Side-chain swaps in an antibody Fv designed against a FeoA-like domain

A loop lysine stood out at the binding site on the target, a ferrous iron transporter FeoA-like domain-containing protein. It lay beside a stretch of strands rich in valine and threonine. Nothing was measured in the laboratory: the structures were predicted, and each effect was judged from the computed quality of the interface.

Target sequence: MAAVRKRLSELRPGEVGTVVGYADAPSWLKRRLVEMGLSKGTTVKMVRNAPLKDPIEFEVRGYNVSIQRERAEVVLVEVVGYDSPDSGAGGERGASD

Starting Fv: VH: QVQLKQSGPGLVQPGGSLSITCTVSGFSLTSLSVHWVRQSPGKGLEWLGVIYDDGDVDYNTPFTSRLSINKDNSKSQVFFKMNSLQSNDTAIYYCARADKGHIMLPAYWGQGTLVTVSA VL: DIQMTQSPVILSVSPGERVSFSCRASQSIYNLLHWYQQRTNGSPRLLIKYASTLVSGIPSRFSGSGSGTDFTLSINSVESEDIADYYCQQSNSGLVTFGAGTKLELK

Here is the predicted structure of the unmutated complex.
């Protein structure tokens, strides 16, 4: 399976990515994303969109986090696999942004 | 052909410094990351850190204060330096190119460099 | 931190037998589990990536399965060249962690 690079906002439910960098974004936003745990090498699973497609729910380090689509747009990931969207920890936990 | 060739074995006094050069061919250091891993009888395979394609580095937490990884993209060389070695740092040290599709997967490994720390 | 537990420590088999290696993660790592072979005096050789994807050039007698926390590497008919140490490695959560290895030896 060939690797695919996407924006974090482009992951489909169940897709698993590894953070590889950040697109054109101000330094305060990159700092905030790192504080939320979205540093290089971090694994992120797309779980679901909220009903209005914003924010997007991801699983990071075993917890569900909600990230605004605009902010997810600046995170670059390599798609490394697939896992069922609902097989993780479940309930809402961790940082919301 | 992907190759990672490491500088030769080292004998280090306690408290001394270790330097290893990893010379790569068959890929560009501007495109793919390089990991460092060591192997010892006591701790097995132990990840030390990575230098990314853009020059950023991440180190495994126990090594952050004494490990430095740098590179020269034009010479296709990665430089590993570790300070304050003690006897439990005796190991074979490897550089490894990341998988093209997974930045955190060491896929192609160098031949290893035996480093002995003796009193 | 994610701990990787390999069992057993040693597998003793006769040529032609099927053998399986176990690797367990202390928490879910999805399919981010990779298998390596290391022959005496050799460097680690990547066999399987993403739990089940056979690396190009690796013999088809090797296979991998599992997801989440429990993973298996299998050799369906062991050959003498397969005598080596086998390691699992996880790549979840921004860290690279290896298991302690399983030694495959001939009876």
């Amino acid at each position: 399976m060939a690797a695919v690079r996407k924006r974090l906002s482009e992951l489909r439910p169940g897709e698993v990515g590894t953070v590889v960098g950040y697109a054109d974004a101000p330094s305060w936003l990159k700092r905030r994303l790192v504080e939320m745990g979205l540093s290089k090498g971090t694994t992120v699973k797309m779980v679901r969109n909220a009903p209005l497609k914003d924010p997007i729910e991801f699983e990071v380090r075993g917890y569900n986090v909600s990230i605004q689509r605009e902010r997810a747009e600046v995170v670059l990931v390599e798609v490394v696999g697939y896992d069922s969207p609902d097989s993780g920890a479940g309930g809402e936990r961790g940082a919301s942004d | 052909q992907v190759q990672l060739k490491q500088s030769g074995p080292g004998l280090v006094q306690p408290g001394g410094s270790l330097s290893i050069t990893c010379t790569v061919s068959g890929f560009s250091l501007t495109s793919l990351s390089v990991h460092w891993v060591r192997q010892s009888p006591g701790k097995g395979l132990e990840w030390l850190g990575v230098i990314y394609d853009d020059g950023d580095v991440d180190y495994n937490t126990p090594f952050t204060s004494r490990l430095s990884i740098n590179k020269d993209n034009s010479k296709s060389q990665v430089f590993f330096k570790m300070n304050s070695l003690q006897s439990n740092d005796t190991a074979i040290y490897y550089c490894a190119r990341a998988d093209k599709g997974h930045i955190m997967l060491p896929a192609y490994w160098g031949q290893g460099t035996l480093v002995t720390v003796s009193a | 931190d994610i701990q990787m537990t390999q069992s057993p420590v040693i597998l003793s088999v006769s040529p032609g037998e099927r053998v399986s290696f176990s690797c367990r993660a202390s928490q879910s790592i999805y399919n981010l589990l990779h298998w390596y072979q290391q022959r005496t005096n050799g460097s680690p050789r990547l066999l399987i990536k993403y739990a089940s994807t056979l690396v190009s050039g690796i013999p088809s007698r090797f296979s991998g399965s599992g997801s989440g926390t429990d993973f298996t590497l299998s050799i369906n008919s062991v050959e003498s060249e397969d005598i080596a140490d086998y390691y699992c490695q996880q790549s979840n959560s921004g860290l690279v962690t290896f298991g302690a290895g399983t030694k495959l030896e001939l009876k």

Binder residues carry the prefix HC (heavy chain) or LC (light chain), and unprefixed residues belong to the target. Numbering is sequential along each chain. In the starting model, CDR-H2 surrounded that lysine, Lys40, while CDR-H3 lay over Thr18, Val20 and Val80, and the light chain covered the surface around Thr43. Each mutant was made from the running best and compared with it.

The first mutant combined HC D54N with LC L32F, and predicted affinity decreased sharply. HC Asp54 had formed a salt bridge with Lys40, and LC Leu32 had rested against Thr43 and Val80. Asparagine lacks the charge for that bridge, and phenylalanine may have been too bulky. The mutant could not be placed reliably on the target, and the two effects could not be separated.

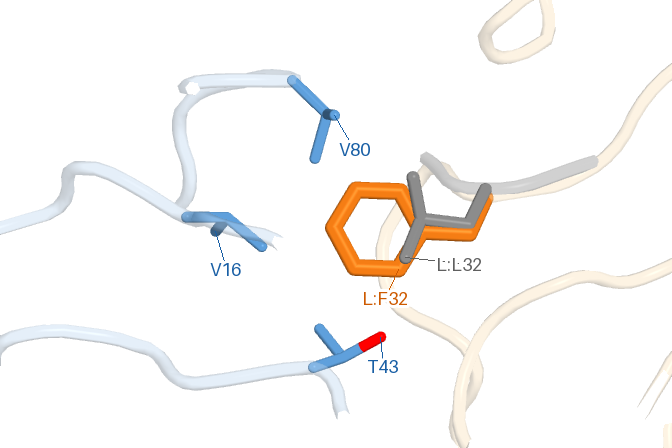
LC L32F is laid onto the earlier design's pose near Val16, Thr43 and Val80, with the old side chain gray, the new one orange and target residues blue. The close-ups each come from a single predicted structure, whose polar contacts are dashed; the text counts only contacts that most of the models share.

With HC D54P and HC I103L, the modelled interaction got much weaker. HC Ile103 had packed against Thr18 and Val20 while its backbone hydrogen-bonded to Glu78. Leucine is similarly hydrophobic but branches differently, and proline at HC 54 both removes the charge and constrains the loop. No dependable pose emerged, and either swap could have been responsible.

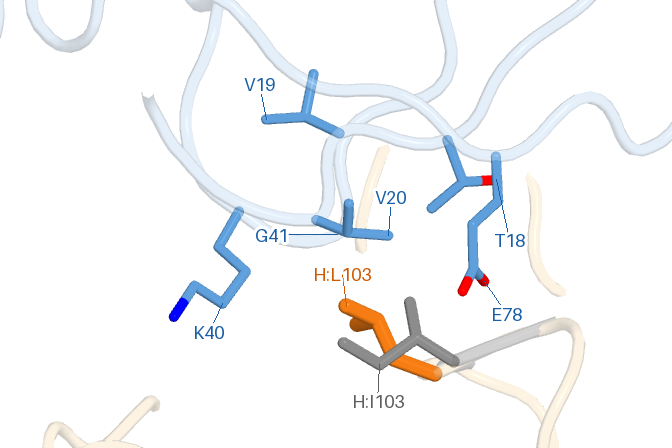
HC I103L is shown with Thr18, Val19, Val20, Lys40, Gly41 and Glu78.

HC D56L, made alone, reduced predicted binding. HC Asp56 had supplied the other salt bridge to Lys40, which leucine cannot form, and the binding mode became uncertain. The result suggested that the lysine was better served by two carboxylates than by one.

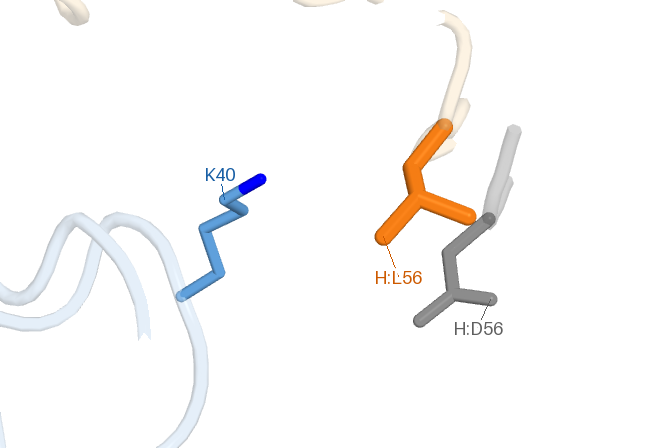
HC D56L is shown beside Lys40.

The single swap HC I103N was computed to be highly unfavorable. It replaced the hydrocarbon lying on Thr18 and Val20 with a polar amide, and no convincing complex was obtained. Burying an amide without hydrogen-bond partners is costly, so this patch probably needed a nonpolar side chain.

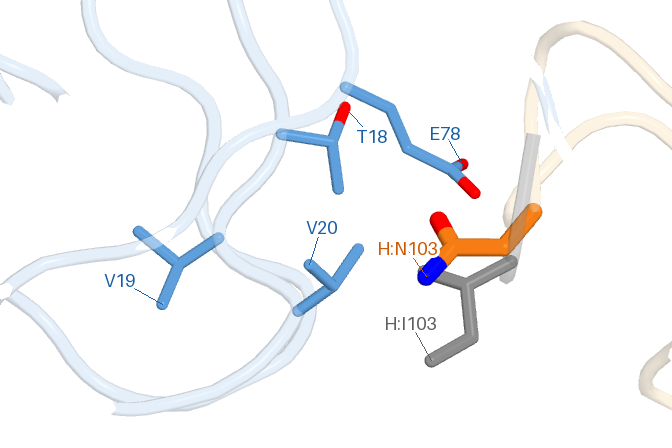
HC I103N is shown with Thr18, Val19, Val20 and Glu78.

After HC G101K, predicted binding was essentially unchanged. HC Gly101 had only grazed Ala3, Glu78 and Val80. The lysine packed against Ala3, but the backbone hydrogen bond from HC Ile103 to Glu78 disappeared. Gain and loss may have cancelled, and the swap was not kept.

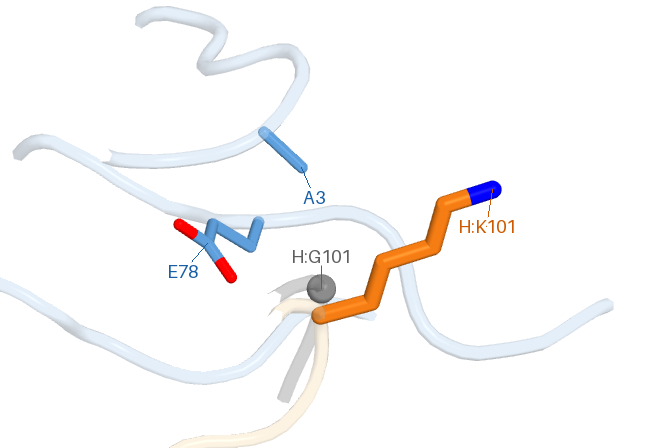
HC G101K is shown near Ala3 and Glu78.

Pairing HC D54R with LC S93V lowered predicted affinity steeply. Arginine put a positive charge where HC Asp54 had paired with Lys40, inviting repulsion. LC Ser93 had bonded to Arg61 through its backbone, which valine could in principle also do. Charge reversal was therefore the likelier cause, although no trustworthy pose was available to check.

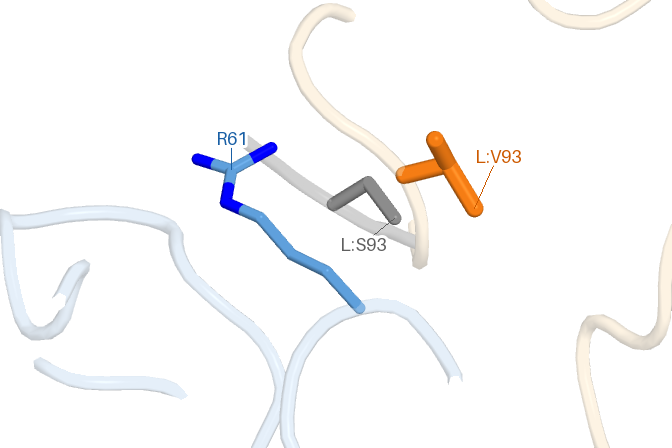
LC S93V is laid onto the earlier design's pose beside Arg61.

HC G101S was predicted to be helpful. Like the glycine before it, the serine made only glancing contact with Ala3, Glu78 and Val80, so the contacts did not explain the gain. A small side chain may have steadied CDR-H3 without disturbing its neighbors. This mutant became the running best.

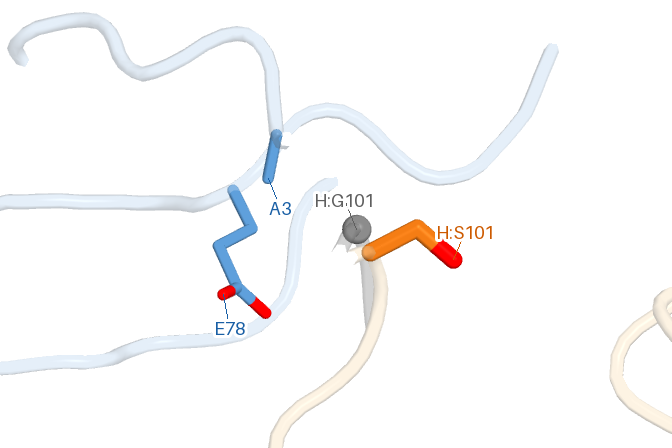
HC G101S is shown near Ala3 and Glu78.

Predicted binding was greatly reduced in the mutant carrying HC D54F and LC S93E. Phenylalanine removed the salt bridge from HC Asp54 to Lys40. Glutamate at LC 93, where the backbone had bonded to Arg61, might have paired with that arginine, but any such benefit was hidden in a mutant with no settled pose.

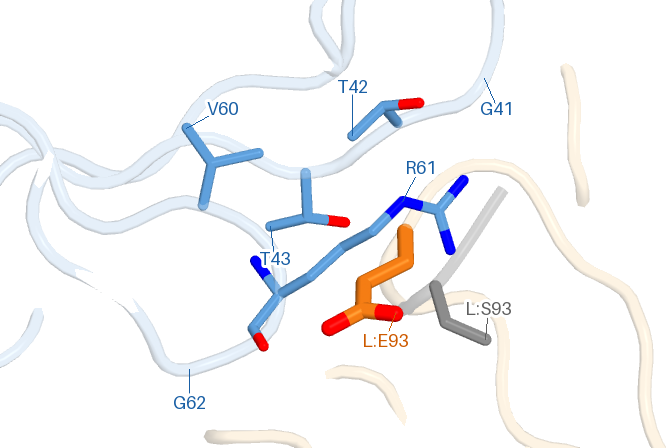
LC S93E is laid onto the earlier design's pose among Gly41, Thr42, Thr43, Val60, Arg61 and Gly62.

HC Y52D together with LC N92D made the modelled interaction far weaker. HC Tyr52 had packed against Lys40, and LC Asn92 had both touched and hydrogen-bonded to Thr43. A third carboxylate near the lysine may have been a poor exchange for an aromatic ring, or a charge may have been unwelcome beside Thr43. The complex was too uncertain to distinguish these possibilities.

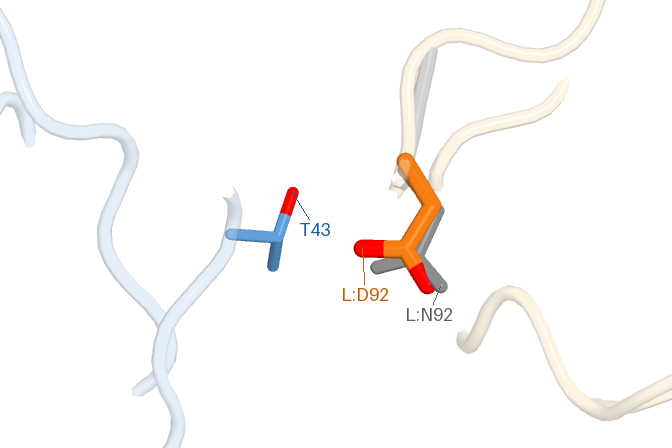
LC N92D is laid onto the earlier design's pose beside Thr43.

The combination of HC H102Q and LC S91H was computed to be strongly unfavorable. The ring of HC His102 had lain on Thr18 and Val80, and glutamine offers no such flat surface. LC Ser91 had just brushed Gly41 and Thr43, where a histidine might not fit. Both explanations remained conjectures, since the mutant had no reliable placement.

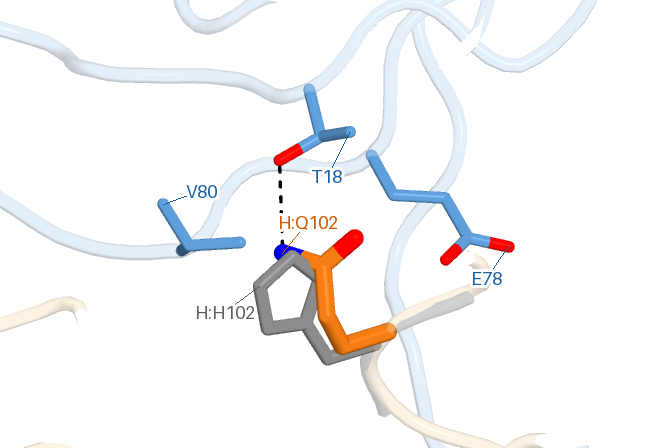
HC H102Q is shown with Thr18, Glu78 and Val80.

Predicted affinity increased with LC Y50F. The ring packed against Val80 before and after the swap, which removed only a hydroxyl. A wholly nonpolar ring plausibly suited the valine better, though the contact itself did not change. The swap joined HC G101S in the running best.

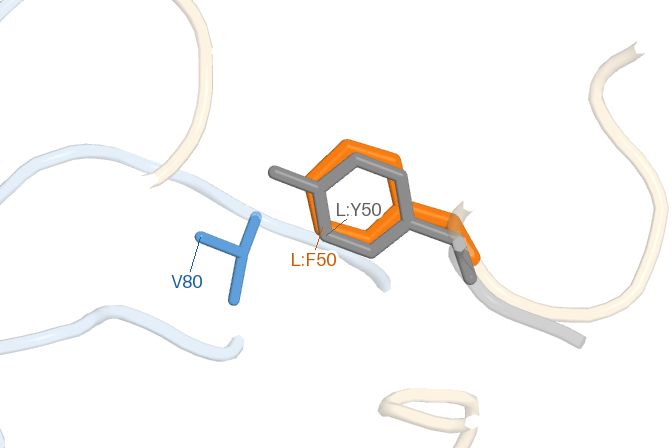
LC Y50F is shown against Val80.

HC D58W and HC H102L, introduced together, were predicted to be very harmful. HC Asp58 had been at the fringe of Lys40, so tryptophan removed a nearby negative charge and added considerable bulk. Leucine replaced the HC His102 ring on Thr18 and Val80 with a side chain unable to hydrogen-bond. No credible pose resulted, and neither swap could be singled out.

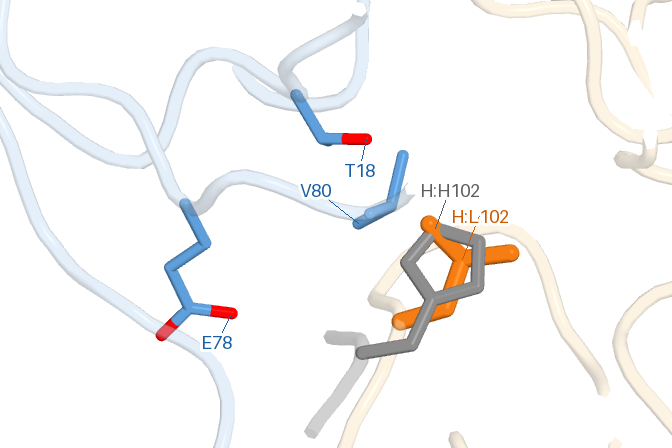
HC H102L is shown with Thr18, Glu78 and Val80.

The modelled interaction got weaker with LC S93W. In the running best, the backbone of LC Ser93 bonded to both Thr43 and Arg61. Tryptophan kept the Arg61 bond and added packing on that residue, but the Thr43 bond was lost, as was the packing of HC Ile103 on Thr18. The large ring may have shifted the Fv enough to loosen contacts some distance away.

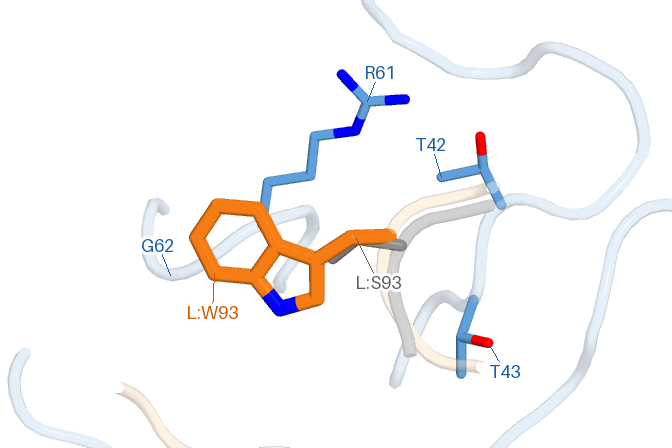
LC S93W is shown with Thr42, Thr43, Arg61 and Gly62.

For LC Y30E with LC L32Y, predicted affinity fell a long way. LC Tyr30 had spread across Val16, Thr43, Lys45 and Asp83 and, in the running best, hydrogen-bonded to Glu59. Glutamate would give up that broad surface and bring negative charge near two acidic residues. Tyrosine might also have crowded the space LC Leu32 filled against Thr43 and Val80. With the pose unresolved, their shares of the loss were unknown.

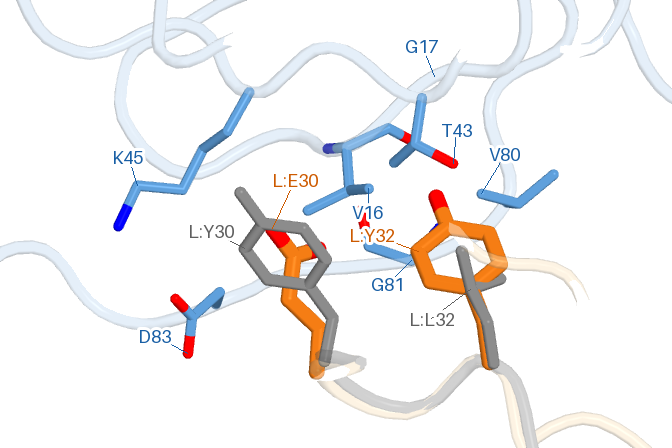
LC Y30E and LC L32Y are laid onto the earlier design's pose among Val16, Gly17, Thr43, Lys45, Val80, Gly81 and Asp83.

HC K100P combined with LC N92S improved predicted binding. Proline gave up the packing of HC Lys100 on Met1 and Ala2 but kept the backbone-to-backbone hydrogen bond with Ala3. LC Asn92 had made a hydrogen bond to Thr43, whereas LC Ser92 used its backbone to bond to that residue, including to its main chain. LC Ser93 lost its own bond to Thr43. A stiffer CDR-H3 or a closer approach of CDR-L3 could account for the gain, and neither swap was tested alone. Both were carried into the running best.

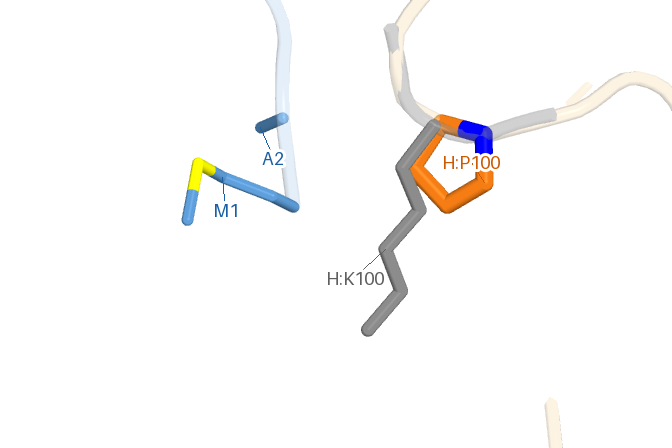
HC K100P is shown near Met1 and Ala2.

HC Y52F was predicted to be harmless, with no real gain. Phenylalanine packed against Lys40 as tyrosine had, suggesting that the hydroxyl contributed little there. The running best retained HC Tyr52.

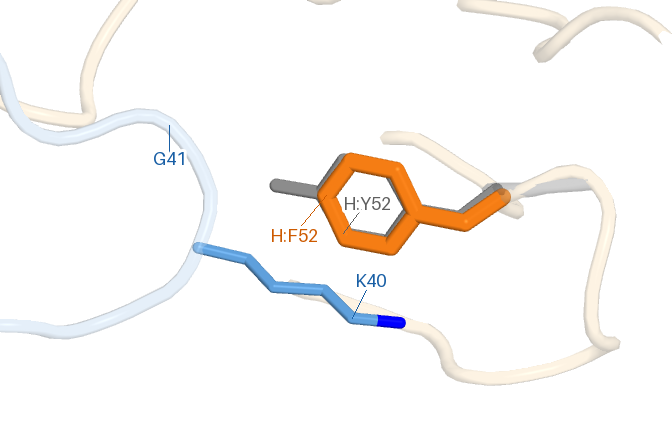
HC Y52F is shown with Lys40 and Gly41.

The reversion LC F50Y was computed to be unfavorable. Packing on Val80 persisted, but LC Asn31 lost a hydrogen bond to the backbone of that valine. The restored hydroxyl may have disturbed the local fit, in keeping with the earlier preference for phenylalanine, which stayed.

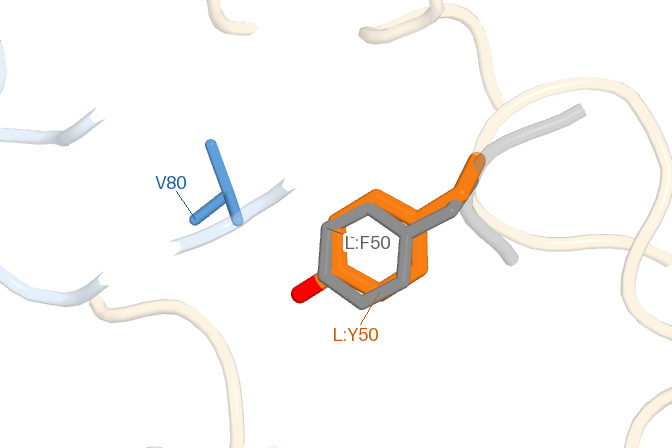
LC F50Y is shown against Val80.

Predicted affinity decreased with LC Y30L. Leucine still reached Val16 and Asp83 but lacked the tyrosine's packing on Thr43 and Lys45 and its hydrogen bond to Glu59. The bonds from LC Asn31 to Val80 and from LC Ser92 to Thr43 also vanished. The tyrosine thus appeared to help hold the neighboring light-chain loops in place, and it was retained.

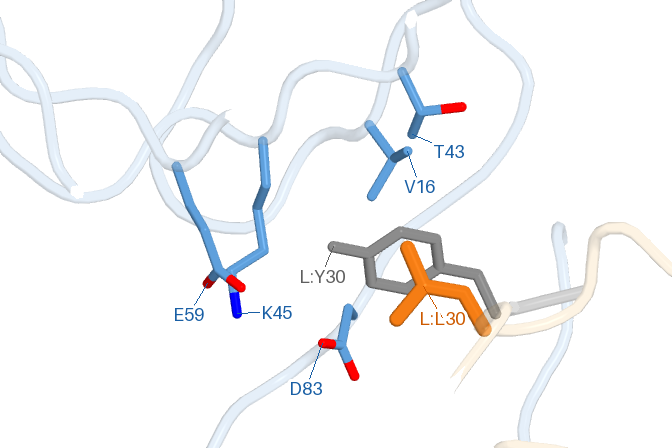
LC Y30L is shown with Val16, Thr43, Lys45, Glu59 and Asp83.

The best design overall carried HC K100P, HC G101S, LC Y50F and LC N92S. Its predicted binding was greatly improved over the start, although the modelled interface was only moderately confident.

Final Fv: VH: QVQLKQSGPGLVQPGGSLSITCTVSGFSLTSLSVHWVRQSPGKGLEWLGVIYDDGDVDYNTPFTSRLSINKDNSKSQVFFKMNSLQSNDTAIYYCARADPSHIMLPAYWGQGTLVTVSA VL: DIQMTQSPVILSVSPGERVSFSCRASQSIYNLLHWYQQRTNGSPRLLIKFASTLVSGIPSRFSGSGSGTDFTLSINSVESEDIADYYCQQSSSGLVTFGAGTKLELK

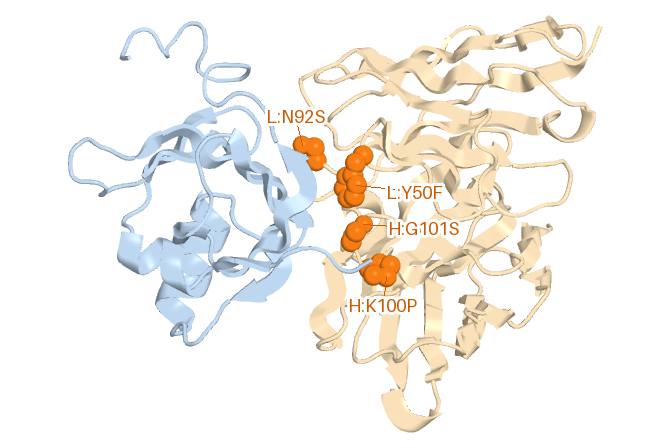
The whole final complex is shown with the target pale blue, the binder pale orange and side chains that differ from the start as orange spheres.

Taken together, the predictions favored meeting Lys40 with carboxylates at HC 54 and HC 56 and an aromatic ring, tyrosine or phenylalanine, at HC 52. The case for HC Asp56 was direct, whereas HC Asp54 was only ever replaced alongside another swap. On the strands, they favored nonpolar HC Ile103 over Thr18 and Val20, LC Phe50 against Val80, and LC Tyr30 spanning Val16, Thr43 and Lys45 with a hydrogen bond to Glu59. HC His102 and LC Leu32 also seemed worth keeping, on the evidence of double mutants alone. Serine was preferred at HC 101 and, jointly with proline at HC 100, at LC 92, where the backbone bonded to Thr43.

The predictions argued against removing negative charge around Lys40, placing a polar amide at HC 103, restoring the hydroxyl at LC 50, trading the LC 30 ring for a smaller side chain, or putting a bulky ring at LC 93.